Side-chain changes in a minibinder against an ArsR family regulator

The target was an ArsR family transcriptional regulator from Actinomycetes.

Target sequence: MPVDALAVLAEPARRRILDELRHADLSVGALVGALQMSQPAVSKHLRVLRDAGFVTCRTAAQQRIYHLEPERFRALDAWLAPYRALWTRHLDALERHLDSEEQP

Starting minibinder sequence: MKKLLYKLIKAMRNFLNAQKRFMRALINYFFPPDDESSEDSYDKLKEELEEALEDLEEAYEDVISAAKEVIEEIKKENQ

The predicted pose of the binder on its target:
Amino acid sequence: MPVDALAVLAEPARRRILDELRHADLSVGALVGALQMSQPAVSKHLRVLRDAGFVTCRTAAQQRIYHLEPERFRALDAWLAPYRALWTRHLDALERHLDSEEQP
Amino acid sequence: MKKLLYKLIKAMRNFLNAQKRFMRALINYFFPPDDESSEDSYDKLKEELEEALEDLEEAYEDVISAAKEVIEEIKKENQ
Repeated sequence: MPVDALAVLAEPARRRILDELRHADLSVGALVGALQMSQPAVSKHLRVLRDAGFVTCRTAAQQRIYHLEPERFRALDAWLAPYRALWTRHLDALERHLDSEEQP
Repeated sequence: MKKLLYKLIKAMRNFLNAQKRFMRALINYFFPPDDESSEDSYDKLKEELEEALEDLEEAYEDVISAAKEVIEEIKKENQ
């Protein structure tokens, strides 16, 4: 959901987590060390990110390893594109209406 | 009122363009082309994303400001 995606990304801590995952798949412990955040805080943010589709996880050696899912950003952009087209058409129509009112 | 509506239309068009540019920059940052995966390429892509975000924020503020001007003009005309 686009509104949910924007709310998820509004939190700076979640953006920092995504930046770390761009470089490598990481465990919760690795993220805790990189971000100077408590483990409960990192785990909570990862759950929010996973539920929103921005990350996935796998189990390796009894640890959860998180992976960035960039396709979520592509899905968000694809959702926005028809709205941009719709609004562009409406703005063009409004401008044409205003232009026609200037004719004697 | 007509001048304020043209200003609002221009601000809204600029916002739509800024949003499109931001999404493209965001996708390029997380999905760089295969030949732009180097550390130097990432720094450039990050810079482009940050600039696109700043432009988007400014464009949003411009829409809000223009919309407020239209609303205030409507209130004056209805008095």

All structures and binding outcomes described here are predictions, with no affinity measurements behind them.

Step 1. L16Y, F30M and Y42H, made together in the starting binder, were expected to reduce affinity. On the binder's first helix, L16 had rested against target R84 and W87, and F30 against target L18, R22 and F73. Y42, on the second helix, had also leaned on R22. The variant could not be placed reliably on the target, so its contacts offered no explanation. The starting sequence remained the working design.

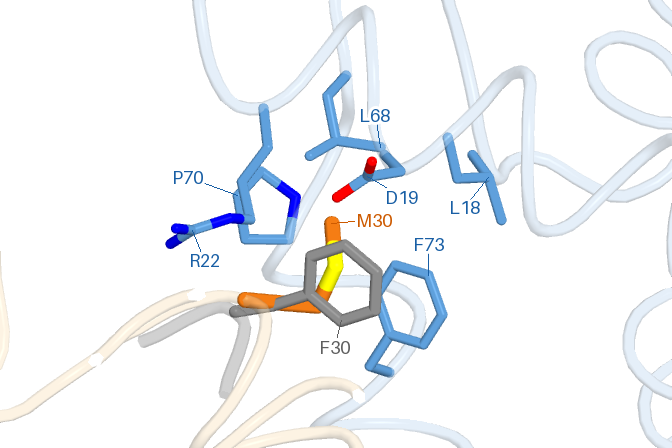
F30M near target L18, R22 and F73, with the old side chain in gray, the new one in orange and target residues in blue. The close-ups each come from a single predicted structure, whose polar contacts are dashed; the text counts only contacts that most of the models share.

Step 2. Q19E was predicted to be tolerated, leaving binding about the same. This first-helix glutamine had packed against target L80 and R84 and hydrogen-bonded to the arginine. Glutamate formed a salt bridge with R84 instead, but the packing disappeared, as did that of binder L16 against R84. The charge pairing may simply have offset those losses. The change was not kept.

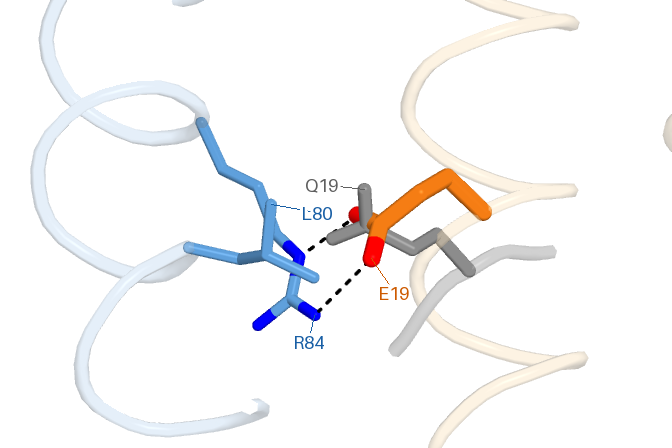
Q19E beside target L80 and R84.

Step 3. With F31A, computed binding went up sharply. In the loop just past the first helix, the phenylalanine had lain against target P70. Alanine preserved that contact and added a hydrogen bond from its backbone to target R74, while binder Y42 gained packing against target H23. Removing the ring probably let the loop settle closer to the target. This variant became the working design.

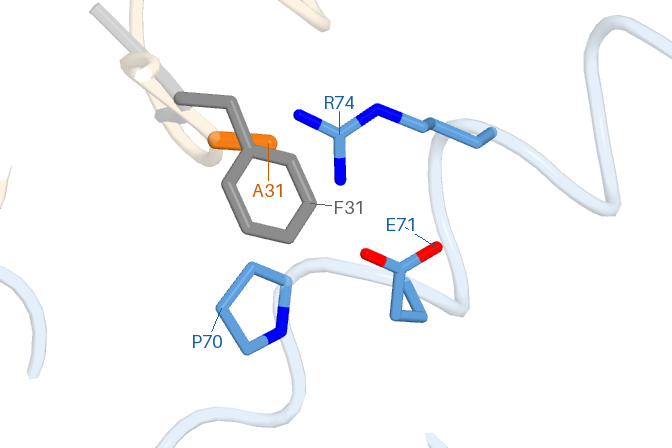
F31A with target P70, E71 and R74.

Step 4. The combination of M23F, S37Q and Y42N was predicted to diminish binding. Phenylalanine at first-helix position 23 met the same target residues as methionine, L76, D77 and L80, and loop position 37 had no lasting contact in either form. Asparagine at 42 exchanged the tyrosine's packing on target R22 and H23 for a hydrogen bond to R22. Either that exchange or a poorer fit of the rigid ring at 23 could have been responsible. None of the changes was retained.

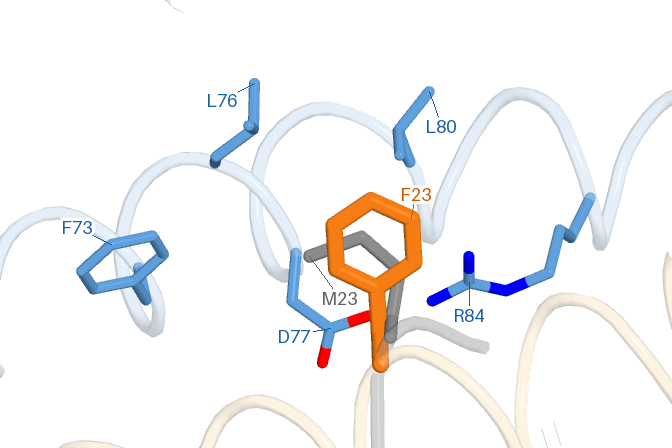
M23F among target L76, D77 and L80.

Step 5. Computed binding went down when I9W, R13K and F30Y were introduced on the first helix. Tryptophan kept the isoleucine's contacts with target L91, L94 and E95 and added a hydrogen bond to the L91 backbone. Lysine, however, only packed against L91, giving up the arginine's salt bridges to target D92 and E95. Tyrosine at 30 touched target L18, L68 and F73, as phenylalanine did in the working design. The lost charge pairing was a plausible cause, though not an isolated one, and the set was discarded.

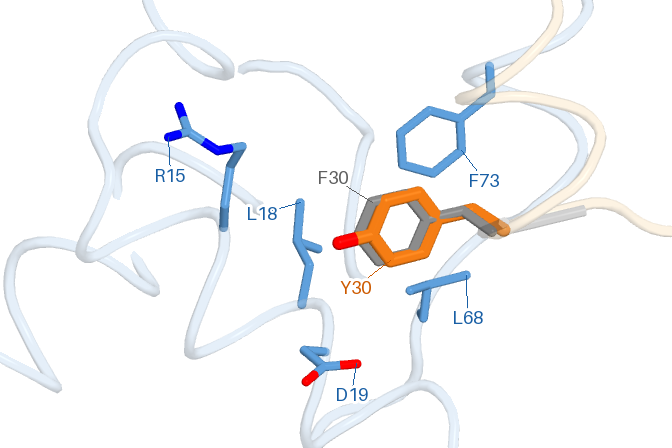
F30Y near target L18, L68 and F73.

Step 6. I9T alone was expected to reduce affinity. Isoleucine had reached across target L91, L94 and E95, whereas the smaller, more polar threonine reached only L91. New contacts elsewhere, including binder R13 against target L91, evidently did not compensate. This leucine-rich stretch of target helix seemed to need more nonpolar surface than threonine supplied, and I9 stayed.

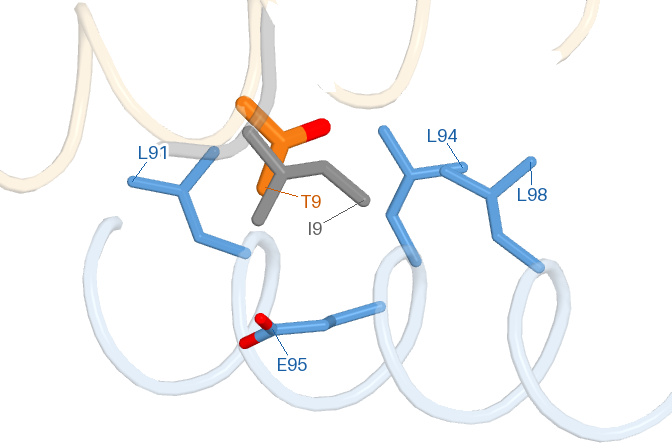
I9T facing target L91, L94, E95 and L98.

Step 7. R13Y was predicted to be damaging. Tyrosine packed on target L91 and hydrogen-bonded to D92 and E95, but being neutral it could not reproduce the arginine's salt bridges to those acids. Binder Y6 also lost its packing on E95. Since the lysine of step 5 had not formed the bridges either, arginine's reach and broad charged tip may have mattered as well as its charge. R13 was retained.

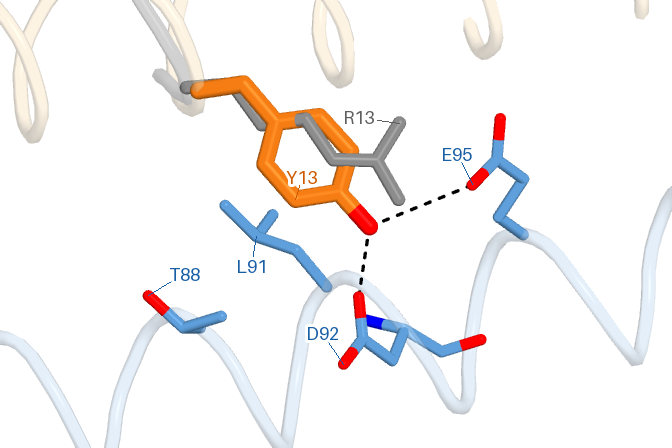
R13Y with target L91, D92 and E95.

Step 8. Together, L5A, Y6L and Q19D were predicted to diminish binding greatly. Near the start of the first helix, alanine at 5 only grazed target L98, against which leucine had packed. Leucine at 6 still met L98 but lost the tyrosine's packing on target E95 and its hydrogen bonds to the side chain and backbone of D99. Aspartate at 19 formed a salt bridge with target R84. A similar bridge had been neutral in step 2, which pointed toward positions 5 and 6, although the shorter aspartate could also have contributed. The working design was unchanged.

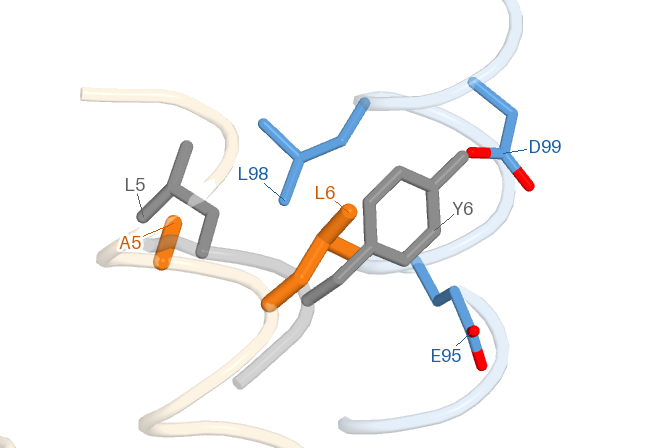
Y6L and L5A beside target E95, L98 and D99.

Step 9. Computed binding went down steeply with M12F, Q19K and A31S. Phenylalanine at first-helix position 12 added target W87 to the methionine's contact with L91, and serine at 31 kept the alanine's contacts while gaining a further hydrogen bond to target R74. Lysine at 19 lost the glutamine's hold on target R84 and found no stable partner. Placing a positive charge beside that arginine was a likely liability, but crowding at 12 or 31 could not be excluded. The changes were dropped.

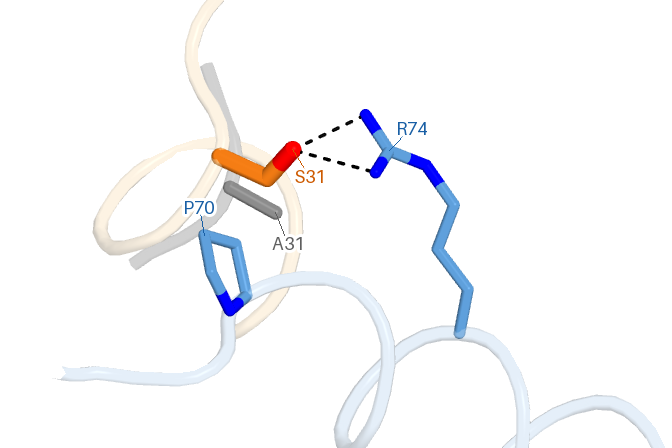
A31S next to target P70 and R74.

Step 10. Y6F, F30E and Y42E were jointly expected to reduce affinity severely. No dependable model of the complex emerged, so only the chemistry could be considered. Phenylalanine at 6 lacked the hydroxyl suited to bonding with target D99. Glutamate at 30 put a charge where a ring had met nonpolar target L18, L68 and F73, and glutamate at 42 removed the ring lying against target R22 and H23. The variant was not carried forward.

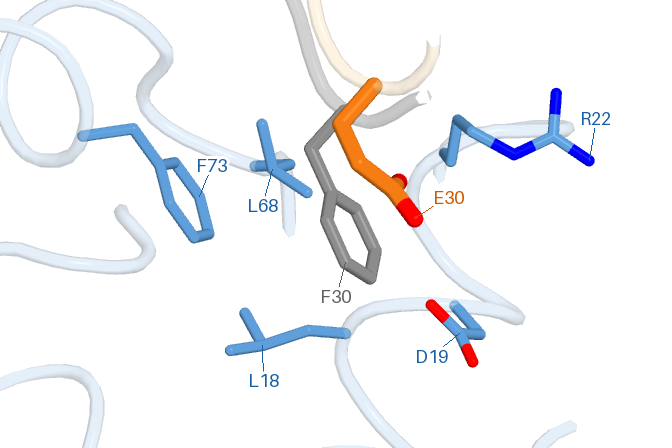
F30E near target L18, L68 and F73.

Step 11. The first-helix changes M12S, K20W and L26D were predicted to be highly damaging. Previously, M12 had packed on target L91, K20 on R84 and L26 on F73. The variant's position on the target was too uncertain to assign new contacts. Replacing greasy side chains with serine and aspartate would plausibly have weakened packing, and tryptophan might have been too bulky at 20, but the effects could not be separated. All were rejected.

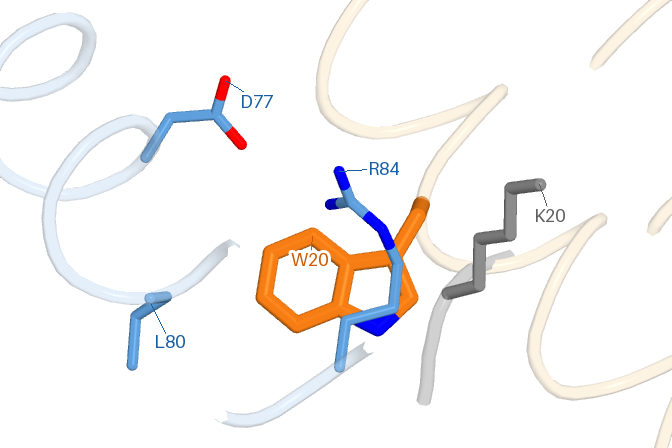
K20W with target D77, L80 and R84.

Step 12. F30Y on its own left computed binding essentially unchanged. The tyrosine ring lay against target L18, L68 and F73 just as phenylalanine had, and its hydroxyl gained no partner. This suggested that the decline in step 5 had come from I9W, R13K or both. The working design kept F30.

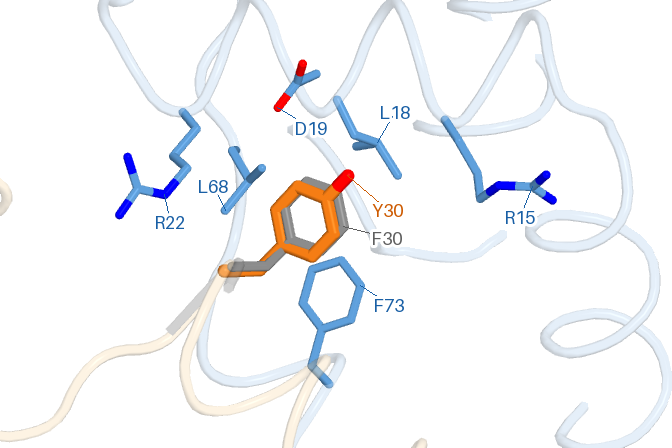
F30Y among target L18, R22, L68 and F73.

Step 13. L16A was predicted to diminish binding substantially. Midway along the first helix, leucine had packed against target R84 and W87, and alanine scarcely reached either. Hydrogen bonds gained elsewhere, including one from the backbone of binder M12 to W87, did not make up the difference. A large loss from this single truncation suggested that the leucine was a central anchor, and it was kept.

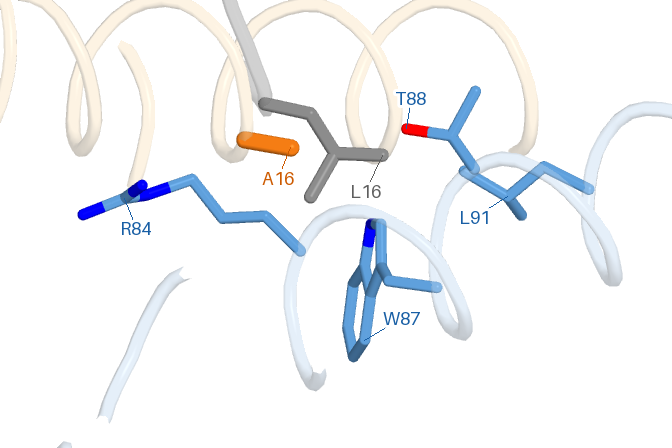
L16A facing target R84 and W87.

Step 14. P33I, Y42H and L56Y in combination were expected to enhance affinity. Isoleucine at loop position 33 just brushed target R74, where proline had made no steady contact. Histidine at 42 replaced packing on target R22 and H23 with a hydrogen bond to R22. On the second helix, tyrosine at 56 reached target L6, which leucine had not. Binder Q19 and F22 now packed on L6 too, and Q19 shifted its packing from target R84 to L80. Covering L6 was a reasonable explanation, but no change was tested alone, and Y42H had also been part of the unfavorable set in step 1. This variant became the working design.

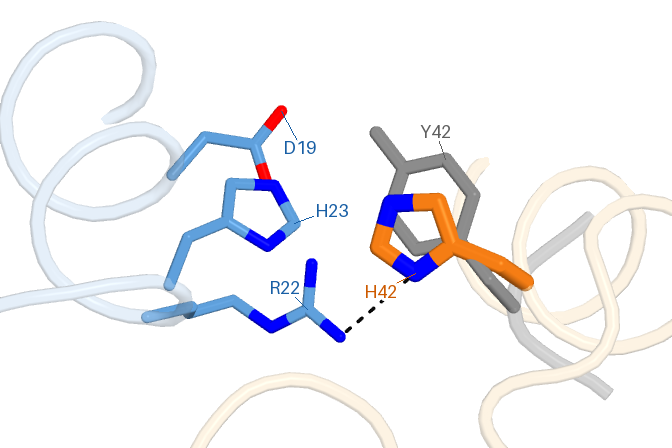
Y42H with target D19, R22 and H23.

Step 15. Computed binding held roughly level with E50D. Neither acid at this second-helix position made a persistent contact with the target, and the shorter side chain preserved the charge, so there was little for the interface to register. E50 was left in place.

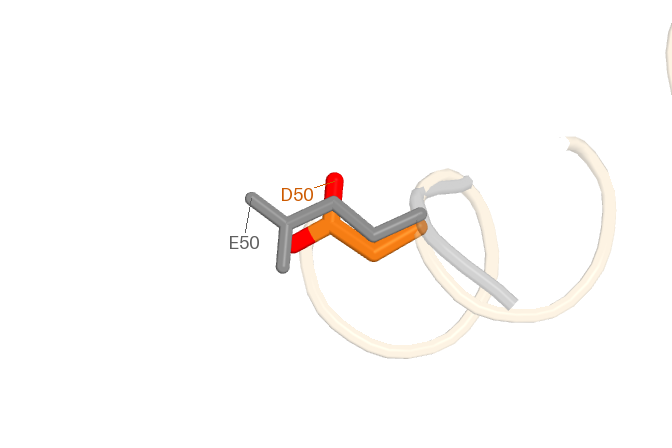
E50D, with no target residue close enough to be drawn.

Step 16. Y29L was predicted to be tolerated, with no clear gain or loss. Near the end of the first helix, tyrosine had packed on and hydrogen-bonded to target D19 and R22, the latter bond through its own backbone. Leucine kept only the packing on R22. Binder F30, A31 and H42 gained packing on target L68, R74 and R22, respectively, while I27 lost its contact with R74. The rearrangement may have balanced the missing bonds. The change was not adopted.

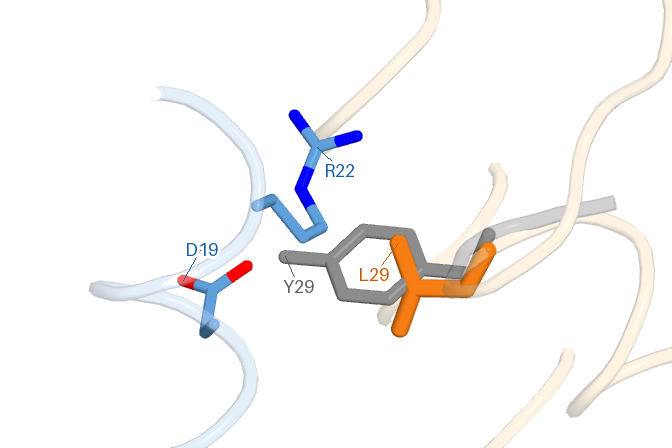
Y29L beside target D19 and R22.

The best design overall was that of step 14, carrying F31A, P33I, Y42H and L56Y. Its predicted binding was far better than that of the starting sequence, and its interface was modelled with confidence.

Final minibinder sequence: MKKLLYKLIKAMRNFLNAQKRFMRALINYFAPIDDESSEDSHDKLKEELEEALEDYEEAYEDVISAAKEVIEEIKKENQ

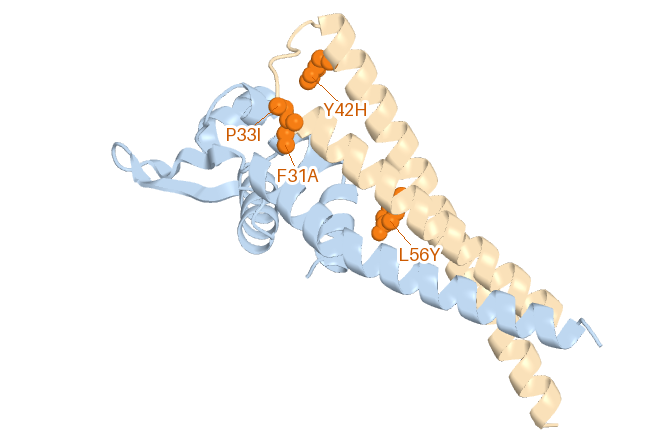
The final complex, with the target in pale blue, the binder in pale orange and side chains that differ from the start as orange spheres.

The predictions favored a binder whose first helix laid sizeable nonpolar side chains along the target. The clearest cases were L16 against target R84 and W87, and I9 against target L91 and L94. Binder L5, M12, M23, L26 and F30 extended this strip from target L98 to F73, although their importance was not isolated, and position 30 accepted either phenylalanine or tyrosine. Among polar contacts, the models favored arginine at 13 opposite target D92 and E95, accepted glutamine or glutamate at 19 opposite R84, and retained Y6 bonded to D99. They preferred alanine to phenylalanine at 31, beside target P70 and R74, and favored a set of changes that included tyrosine at 56 against target L6. Positions 29 and 50 tolerated the replacements tried. The predictions argued against shrinking 9 or 16 and against losing the salt bridges at 13. Less certainly, because the evidence came from combined changes, they also disfavored acids at 26 or 30 and lysine at 19.